# Swaps in an antibody Fv against a phosphopantetheine-binding protein

The target was a phosphopantetheine-binding protein from Halobacteria: MAESVSDTIQNIIATVTRVDTDEFDGDTHFQDDLDVASLQIVEIAELTIQEVDGVVEIPDDDLVELETVADFTAYVEERAEPKAAN

The starting Fv, numbered sequentially along its heavy (H:) and light (L:) chains: VH: QVQLLESGGKLVKPGGSLRLSCAASGFDFDEYYMIWIRQAPGKGLEWISYISNSGGRTIYADSLMGRFTISRDNAKNSLYLQMNSLRTEDTAVYYCARDADFRALLSGNDEDYGHWGQGTLVTVSS VL: DIVMTQSPLSLPVTPGEPASISCRSSQSLEMFFDLQFLEWYLQKPGQSPQLLIYLASNRESGVPDRFSGSGSGTDFTLKISRVEAEDAGVYYCMQILRLPFTFGGGTKVEIK

Here is the predicted structure of the unmutated complex.
């Protein structure tokens, strides 16, 4: 069974921020709760583009508006394509 | 070019205190998580502490039992390790290191991995 | 914590002969399709560890092509196709998947 987009995003965030997935949720703020700066946001975005089919870019103007894990997840879910069977 | 230079290691008596410094250059220090790693003489490597960009998150190895404090001063591009209640088993070379930069996964830039300083020796002996 | 187990602990090698070092992790180091969060380091006497291999199989710039890394999941191998005198030292594997970062116990490569 393919992982959900939400699961993929949680793993990306956990890897970049070094916070276990059970230590944050959708209400978690990147800056205020995870102490994320522009480097980590760009890392999260670039890994997401690589890992989630259908997401080809995340423009900087959009990225600065995505303050919580839920904001980012919803943005990606809106643009994601179903994972192709292989 | 990324450079990390530790300083402050010296001989101290058990129970004493010591502050280590790590001077960073060649990168935007305030955007990277930083870590301390140590190596006792003739022994393997041990991660001991981690600090997030502004210092809002800090994590320590359980073996430190609350005796060490990691901190940073982004205006000075400097990382610190305050070591208190030192014990002979704290004798080690202490390395500062920069956390990985995952943009390298997409660009193939291997200079974003494995950046360690040269180390500073702390000796705890009566 | 992810436990890293290296073998052998000591590896005497005749110059020009191959060498192989094993690293096993207690949990998979694979994340995101096929990335392996495992690094290999060489520490020569009196020096800090130097990175040889990142993401299990990628050589760091300046590392000779006689070094190669392979493996996935929990089993990883560093190979030196023809050992040279300057390859002597202690080799460590390190996982960077999650904190606490953990290291193998080291493999001392000695030139005979």
């Amino acid at each position: 069974m393919a992982e959900s987009v939400s699961d993929t995003i949680q793993n990306i965030i956990a890897t970049v921020t070094r916070v276990d997935t059970d230590e944050f949720d959708g209400d978690t703020h990147f800056q205020d709760d995870l102490d994320v700066a522009s480097l980590q946001i760009v890392e999260i975005a670039e890994l997401t583009i690589q890992e989630v089919d259908g997401v080809v870019e995340i423009p900087d103007d959009d990225l600065v508006e995505l303050e919580t894990v839920a904001d980012f997840t919803a943005y990606v879910e809106e643009r994601a394509e179903p994972k192709a069977a292989n | 070019q990324v450079q990390l230079l530790e300083s402050g290691g010296k001989l101290v008596k058990p129970g004493g205190s010591l502050r280590l410094s790590c001077a960073a250059s060649g990168f935007d220090f305030d955007e990277y998580y930083m870590i301390w790693i140590r190596q006792a003489p003739g022994k393997g490597l041990e991660w001991i502490s981690y600090i997030s960009n502004s210092g809002g998150r800090t994590i320590y190895a359980d073996s430190l039992m609350g005796r060490f404090t990691i901190s940073r001063d982004n205006a000075k591009n400097s990382l610190y390790l305050q070591m208190n209640s030192l014990r002979t088993e704290d004798t080690a070379v202490y390395y500062c290191a920069r956390d990985a930069d995952f943009r390298a996964l997409l660009s193939g830039n291997d200079e974003d991995y494995g950046h360690w300083g040269q180390g500073t020796l702390v000796t705890v002996s009566s | 914590d992810i436990v890293m187990t290296q073998s052998p602990l000591s590896l005497p090698v005749t110059p020009g002969e191959p060498a192989s070092i094993s690293c096993r992790s207690s949990q998979s180091l694979e994340m995101f399709f096929d990335l392996q969060f495992l690094e290999w380091y060489l520490q020569k006497p009196g020096q800090s560890p130097q990175l040889l291999i990142y993401l299990a199989s990628n050589r760091e710039s300046g590392v000779p092509d006689r070094f190669s890394g392979s493996g996935s999941g929990t089993d990883f191998t560093l190979k030196i196709s023809r050992v040279e005198a300057e390859d002597a030292g202690v080799y460590y594997c390190m996982q960077i998947l999650r904190l606490p970062f953990t290291f193998g116990g080291g493999t001392k490569v000695e030139i005979k």

All structures and outcomes here were computed, and none was confirmed by experiment.

## Mutant 1: H:D99S

H:D99S on the binder sent predicted binding far below that of the starting design. H:Asp99, in CDR-H3, had formed a salt bridge with Arg18 in a target loop. With serine there, the binder could not be placed reliably. As this was the only swap, the charge pair probably anchored the interface. The start remained the running best.

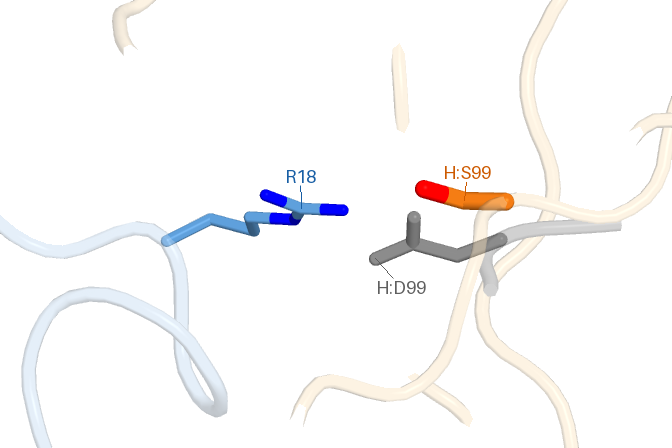
H:D99S overlaid on the earlier pose, with the old side chain gray, the new one orange and target Arg18 blue. These views use one predicted model apiece and draw its polar contacts as dashes; the text follows the consensus of the predictions, so the two can differ.

## Mutant 2: H:L106I, L:L35I, L:L97I

H:L106I with L:L35I and L:L97I was predicted to be a wash. H:Leu106 had rested against target Glu46, whereas isoleucine only grazed Gln50. L:Ile35 lost a marginal contact with target Gln50, and L:Ile97 brushed Arg18 as leucine had. Rearranging these hydrophobic side chains apparently made little net difference, and the swaps were dropped.

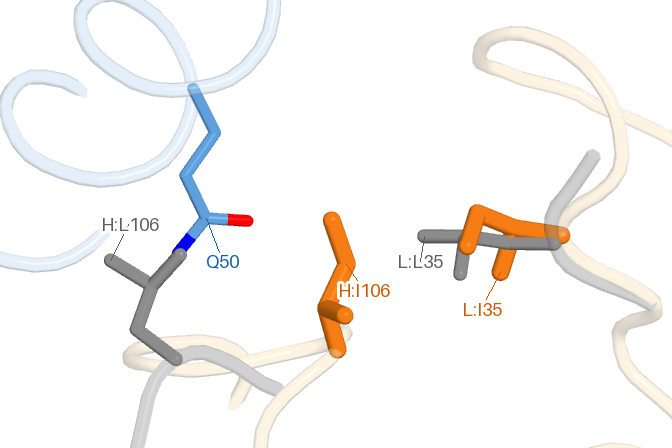
H:L106I and L:L35I near target Gln50, with the old binder overlaid on the new pose.

## Mutant 3: H:G55H, H:F102G, H:L105E

The binder was changed by H:G55H, H:F102G and H:L105E. What followed for modelled binding was severe impairment, with no trustworthy pose. H:Phe102 had covered target Thr15, Val16, Arg18 and Glu43, and the H:Gly55 backbone had hydrogen-bonded to target Asp35. H:Leu105 had lacked a steady partner. Removing the ring was a plausible cause, but its effect could not be separated from the others.

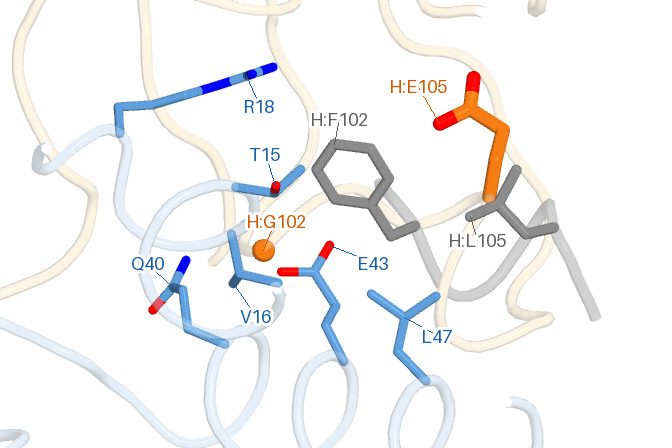
H:F102G and H:L105E on the earlier pose, near target Thr15, Val16, Arg18 and Glu43.

## Mutant 4: H:D99L

H:D99L, compared with the running best, was predicted to reduce affinity sharply. Leucine resembles aspartate in shape but has no charge to offer target Arg18, and no dependable complex emerged. With both a polar and a hydrophobic replacement failing, the carboxylate itself seemed to matter.

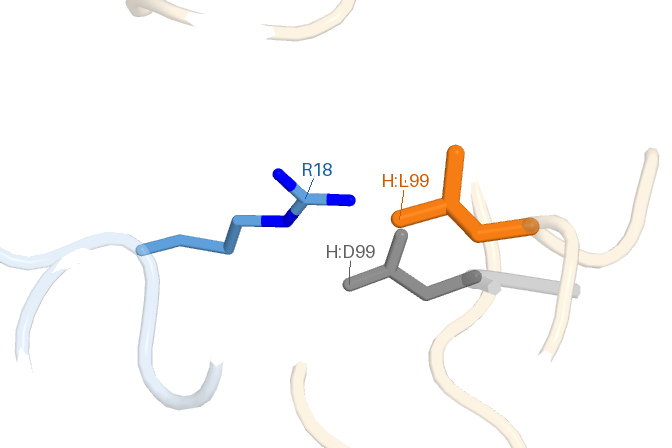
H:D99L on the earlier pose, beside target Arg18.

## Mutant 5: H:S52K, H:D99Q, L:F37V

With H:S52K, H:D99Q and L:F37V, computed binding went down steeply, and the pose became uncertain. H:Ser52 had hydrogen-bonded to target Asp35, and L:Phe37 had lain against target Thr15. Neutralizing H:Asp99 again could have been enough to explain the loss, so the other swaps could not be judged.

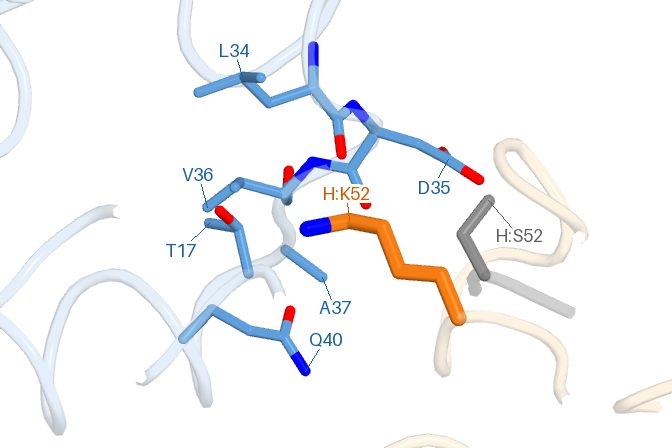
H:S52K on the earlier pose, near target Leu34, Asp35 and Val36.

## Mutant 6: H:N53P, H:S54N, L:I96S

H:N53P, H:S54N and L:I96S on the binder moved predicted binding up. In CDR-H2, H:Pro53 gave up asparagine's hydrogen bonds to target Asp35 and Gln40 and settled against Ala37. H:Asn54 kept a backbone bond to target Asp35 but lost the side-chain one, while L:Ser96 preserved the backbone bond to target Arg18.

Proline restricts the backbone, so a stiffer loop may have outweighed the lost bonds, though no swap was tested alone. This mutant became the running best.

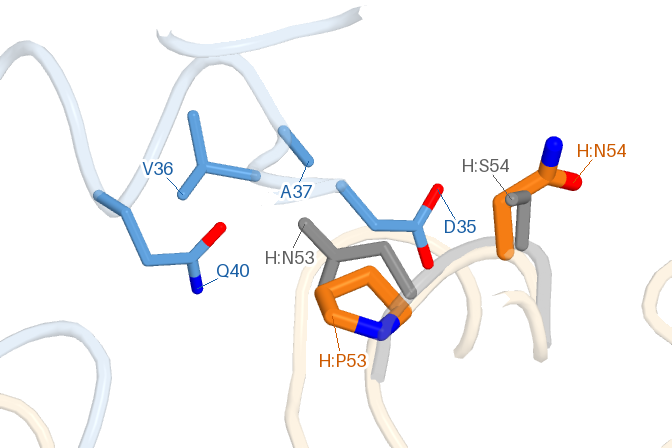
H:N53P and H:S54N beside target Asp35, Val36, Ala37 and Gln40.

## Mutant 7: H:Y33H, H:F102I, L:L97Y

H:Y33H with H:F102I and L:L97Y was a predicted setback. H:His33 still met target Gln40 but no longer Thr17. H:Ile102 kept target Thr15 and reached Leu47, yet lost Val16 and Glu43. L:Tyr97 merely skimmed target Arg18, as before. The smaller heavy-chain residues may have fitted this surface less well, and the swaps were not kept.

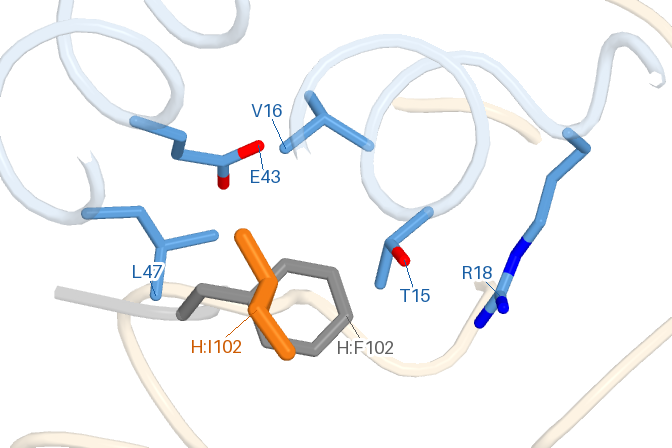
H:F102I among target Thr15, Val16, Arg18, Glu43 and Leu47.

## Mutant 8: L:F32R, L:L35N, L:F37Q

The binder was changed by L:F32R, L:L35N and L:F37Q. Expected binding was greatly impaired, and no convincing pose remained. L:Phe32 had leaned on target Asn11, Ile12 and Glu51, and L:Phe37 on Thr15, while L:Leu35 had made no lasting contact. All three swaps made CDR-L1 more polar, suggesting that this helical patch preferred hydrophobic cover.

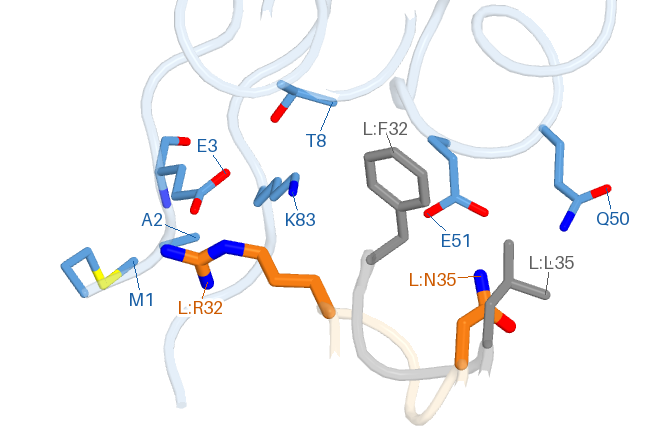
L:F32R and L:L35N on the earlier pose, near target Glu3, Thr8, Gln50 and Glu51.

## Mutant 9: H:S52G

H:S52G, compared with the running best, was predicted to enhance affinity. Serine had hydrogen-bonded to target Asp35, which glycine hardly reached. Its neighbours, however, gained contacts: H:Pro53 packed against that aspartate, H:Asn54 hydrogen-bonded to it, and H:Tyr33 bonded to the backbone of target Leu34. Removing the side chain probably let the loop fit more closely. The swap was carried forward.

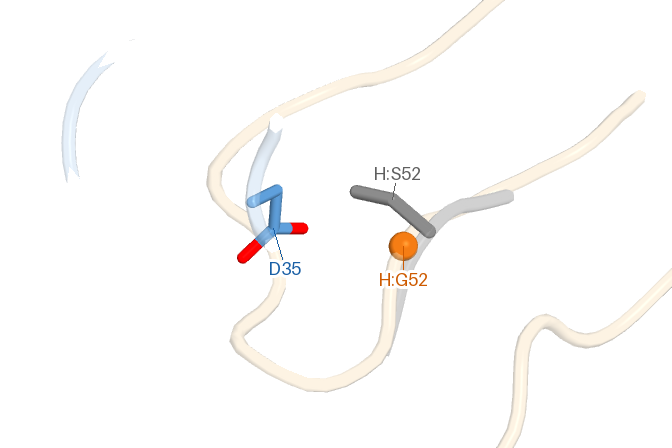
H:S52G beside target Asp35.

## Mutant 10: H:Y32L, H:N54G

With H:Y32L and H:N54G, modelled binding went down. H:Leu32 retained tyrosine's contact with target Leu39. H:Gly54 kept the backbone bond to target Asp35 but forfeited the newly gained side-chain bond. That loss offered a likely reason, although the missing tyrosine ring may also have counted. Neither swap was kept.

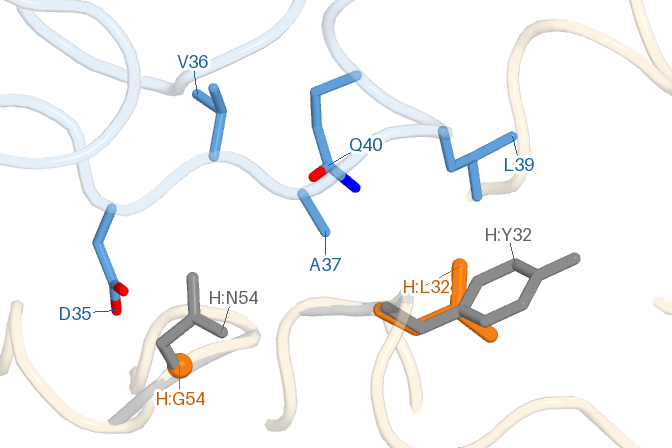
H:N54G and H:Y32L near target Asp35, Ala37, Leu39 and Gln40.

## Mutant 11: H:G56K, H:D101L

H:G56K and H:D101L on the binder lifted predicted binding above the running best. H:Lys56 retained the backbone bond to target Asp35 and added a salt bridge to Asp32. H:Asp101 had touched target Leu39 and sat near the like-charged Glu43. Leucine removed that charge and only brushed target Arg18, while H:Arg103 gained a salt bridge to target Glu46.

Both swaps plausibly improved the charge match with an acidic surface, and they were carried forward together.

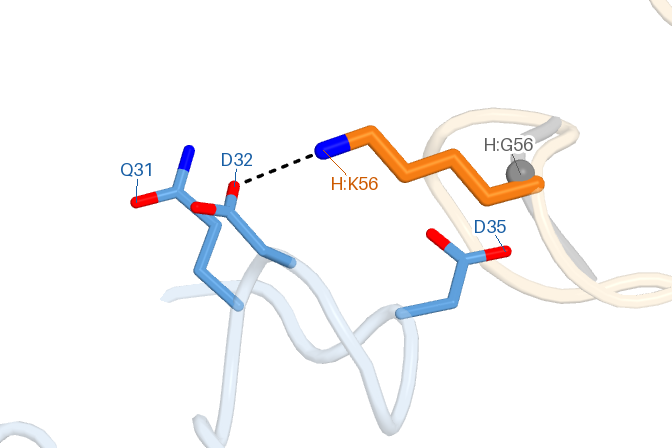
H:G56K near target Gln31, Asp32 and Asp35.

## Mutant 12: L:M31D

L:M31D was computed to be roughly a wash. Methionine had lain against target Asn11, whereas aspartate hydrogen-bonded to Thr15. Neighbouring L:Phe32 lost target Ile12 but reached Glu3. Gains and losses seemingly cancelled, and the running best kept methionine.

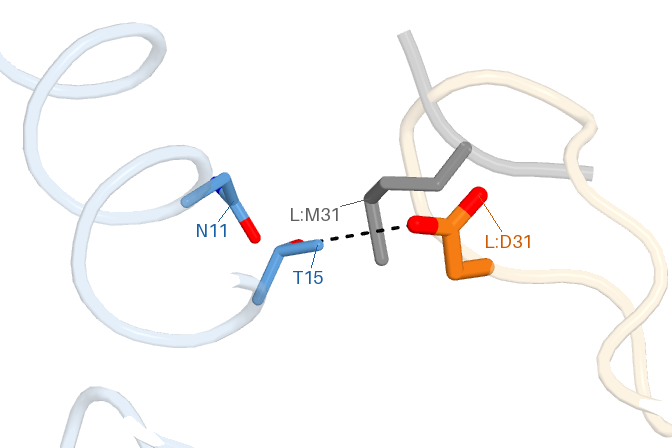
L:M31D beside target Asn11 and Thr15.

## Mutant 13: H:Y33F, H:F102L, L:L97I

The binder was changed by H:Y33F, H:F102L and L:L97I. What followed for predicted binding was enhancement. Lacking the hydroxyl, H:Phe33 lost the bond to the backbone of target Leu34 but stayed against Gln40, and H:Arg57 now bonded to that backbone. H:Leu102 held target Thr15 and Val16 while releasing Glu43 and Leu47. L:Ile97 remained at the fringe of target Arg18.

These contacts did not clearly explain the gain. All three swaps joined the running best.

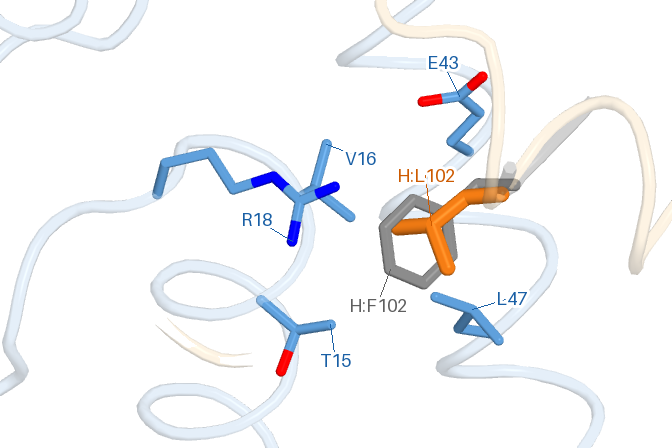
H:F102L among target Thr15, Val16, Arg18, Glu43 and Leu47.

## Mutant 14: H:P53I, H:L106V, L:F101Y

H:P53I with H:L106V and L:F101Y was predicted to reduce affinity greatly. H:Ile53 extended proline's contacts to target Val36 and Gln40, and L:Tyr101 replaced packing against target Arg18 with a hydrogen bond. However, H:Asn54 lost its side-chain bonds to target Asp35 and the Val36 backbone. The shorter H:Val106 kept target Glu46 but lost Glu43 and Leu47.

A disturbed CDR-H2 and thinner helix coverage may have outweighed the new contacts. The running best stood.

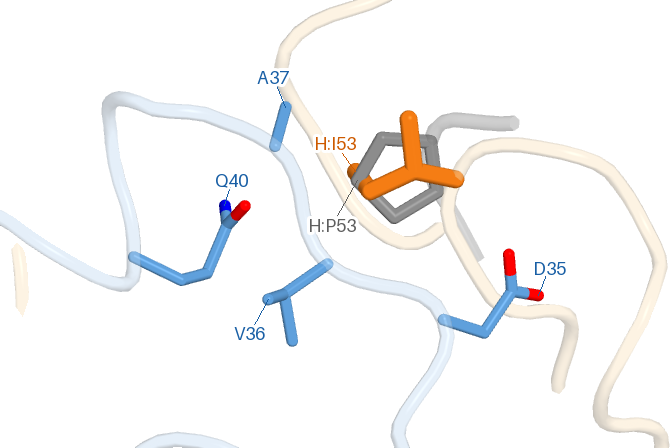
H:P53I beside target Asp35, Val36, Ala37 and Gln40.

## Mutant 15: H:F33I, H:Y50N, H:D99F

With H:F33I, H:Y50N and H:D99F, expected binding fell a long way. H:Ile33 shifted from target Gln40 to Arg18, and H:Asn50 lost tyrosine's contact with that arginine. H:Phe99 lay against it but could form no salt bridge. Packing apparently could not replace the charge pair, though the lost rings may have contributed. The swaps were dropped.

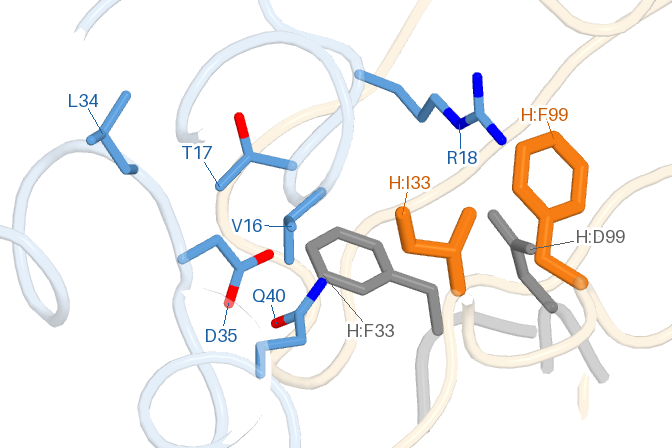
H:F33I and H:D99F near target Thr17, Arg18, Asp35 and Gln40.

## The resulting design

Mutant 13 was the overall best, with far better predicted binding than the start. It carried H:Y33F, H:S52G, H:N53P, H:S54N, H:G56K, H:D101L, H:F102L, L:I96S and L:L97I.

Its sequence: VH: QVQLLESGGKLVKPGGSLRLSCAASGFDFDEYFMIWIRQAPGKGLEWISYIGPNGKRTIYADSLMGRFTISRDNAKNSLYLQMNSLRTEDTAVYYCARDALLRALLSGNDEDYGHWGQGTLVTVSS VL: DIVMTQSPLSLPVTPGEPASISCRSSQSLEMFFDLQFLEWYLQKPGQSPQLLIYLASNRESGVPDRFSGSGSGTDFTLKISRVEAEDAGVYYCMQSIRLPFTFGGGTKVEIK

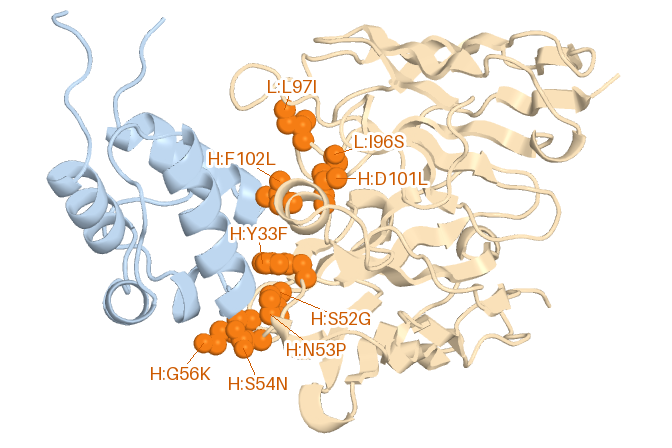
The final complex, with the target pale blue, the binder pale orange and side chains that differ from the start as orange spheres.

## What this target wanted

The predictions most consistently favored H:Asp99 opposite target Arg18, with H:Tyr50, L:Leu99 and L:Phe101 packed around the arginine. At target Asp35, they favored a close-fitting CDR-H2 offering backbone hydrogen bonds. Tiny H:Gly52 helped on its own, while rigid H:Pro53 and polar H:Asn54 were supported only in combination.

The target's acidic Asp32, Glu43 and Glu46 appeared to suit positive H:Lys56 and H:Arg103, alongside neutral H:Leu101. Its helices were best covered by leucine at H:102 and H:106 and by aromatic rings at H:32, H:33, L:32 and L:37, again judging from grouped swaps.

Above all, the predictions disfavored removing the charge at H:99. Less certainly, they argued against a more polar aromatic patch in CDR-L1, glycine or isoleucine at H:102, an acid beside target Glu43, and extra contacts gained at the expense of the fit around target Asp35.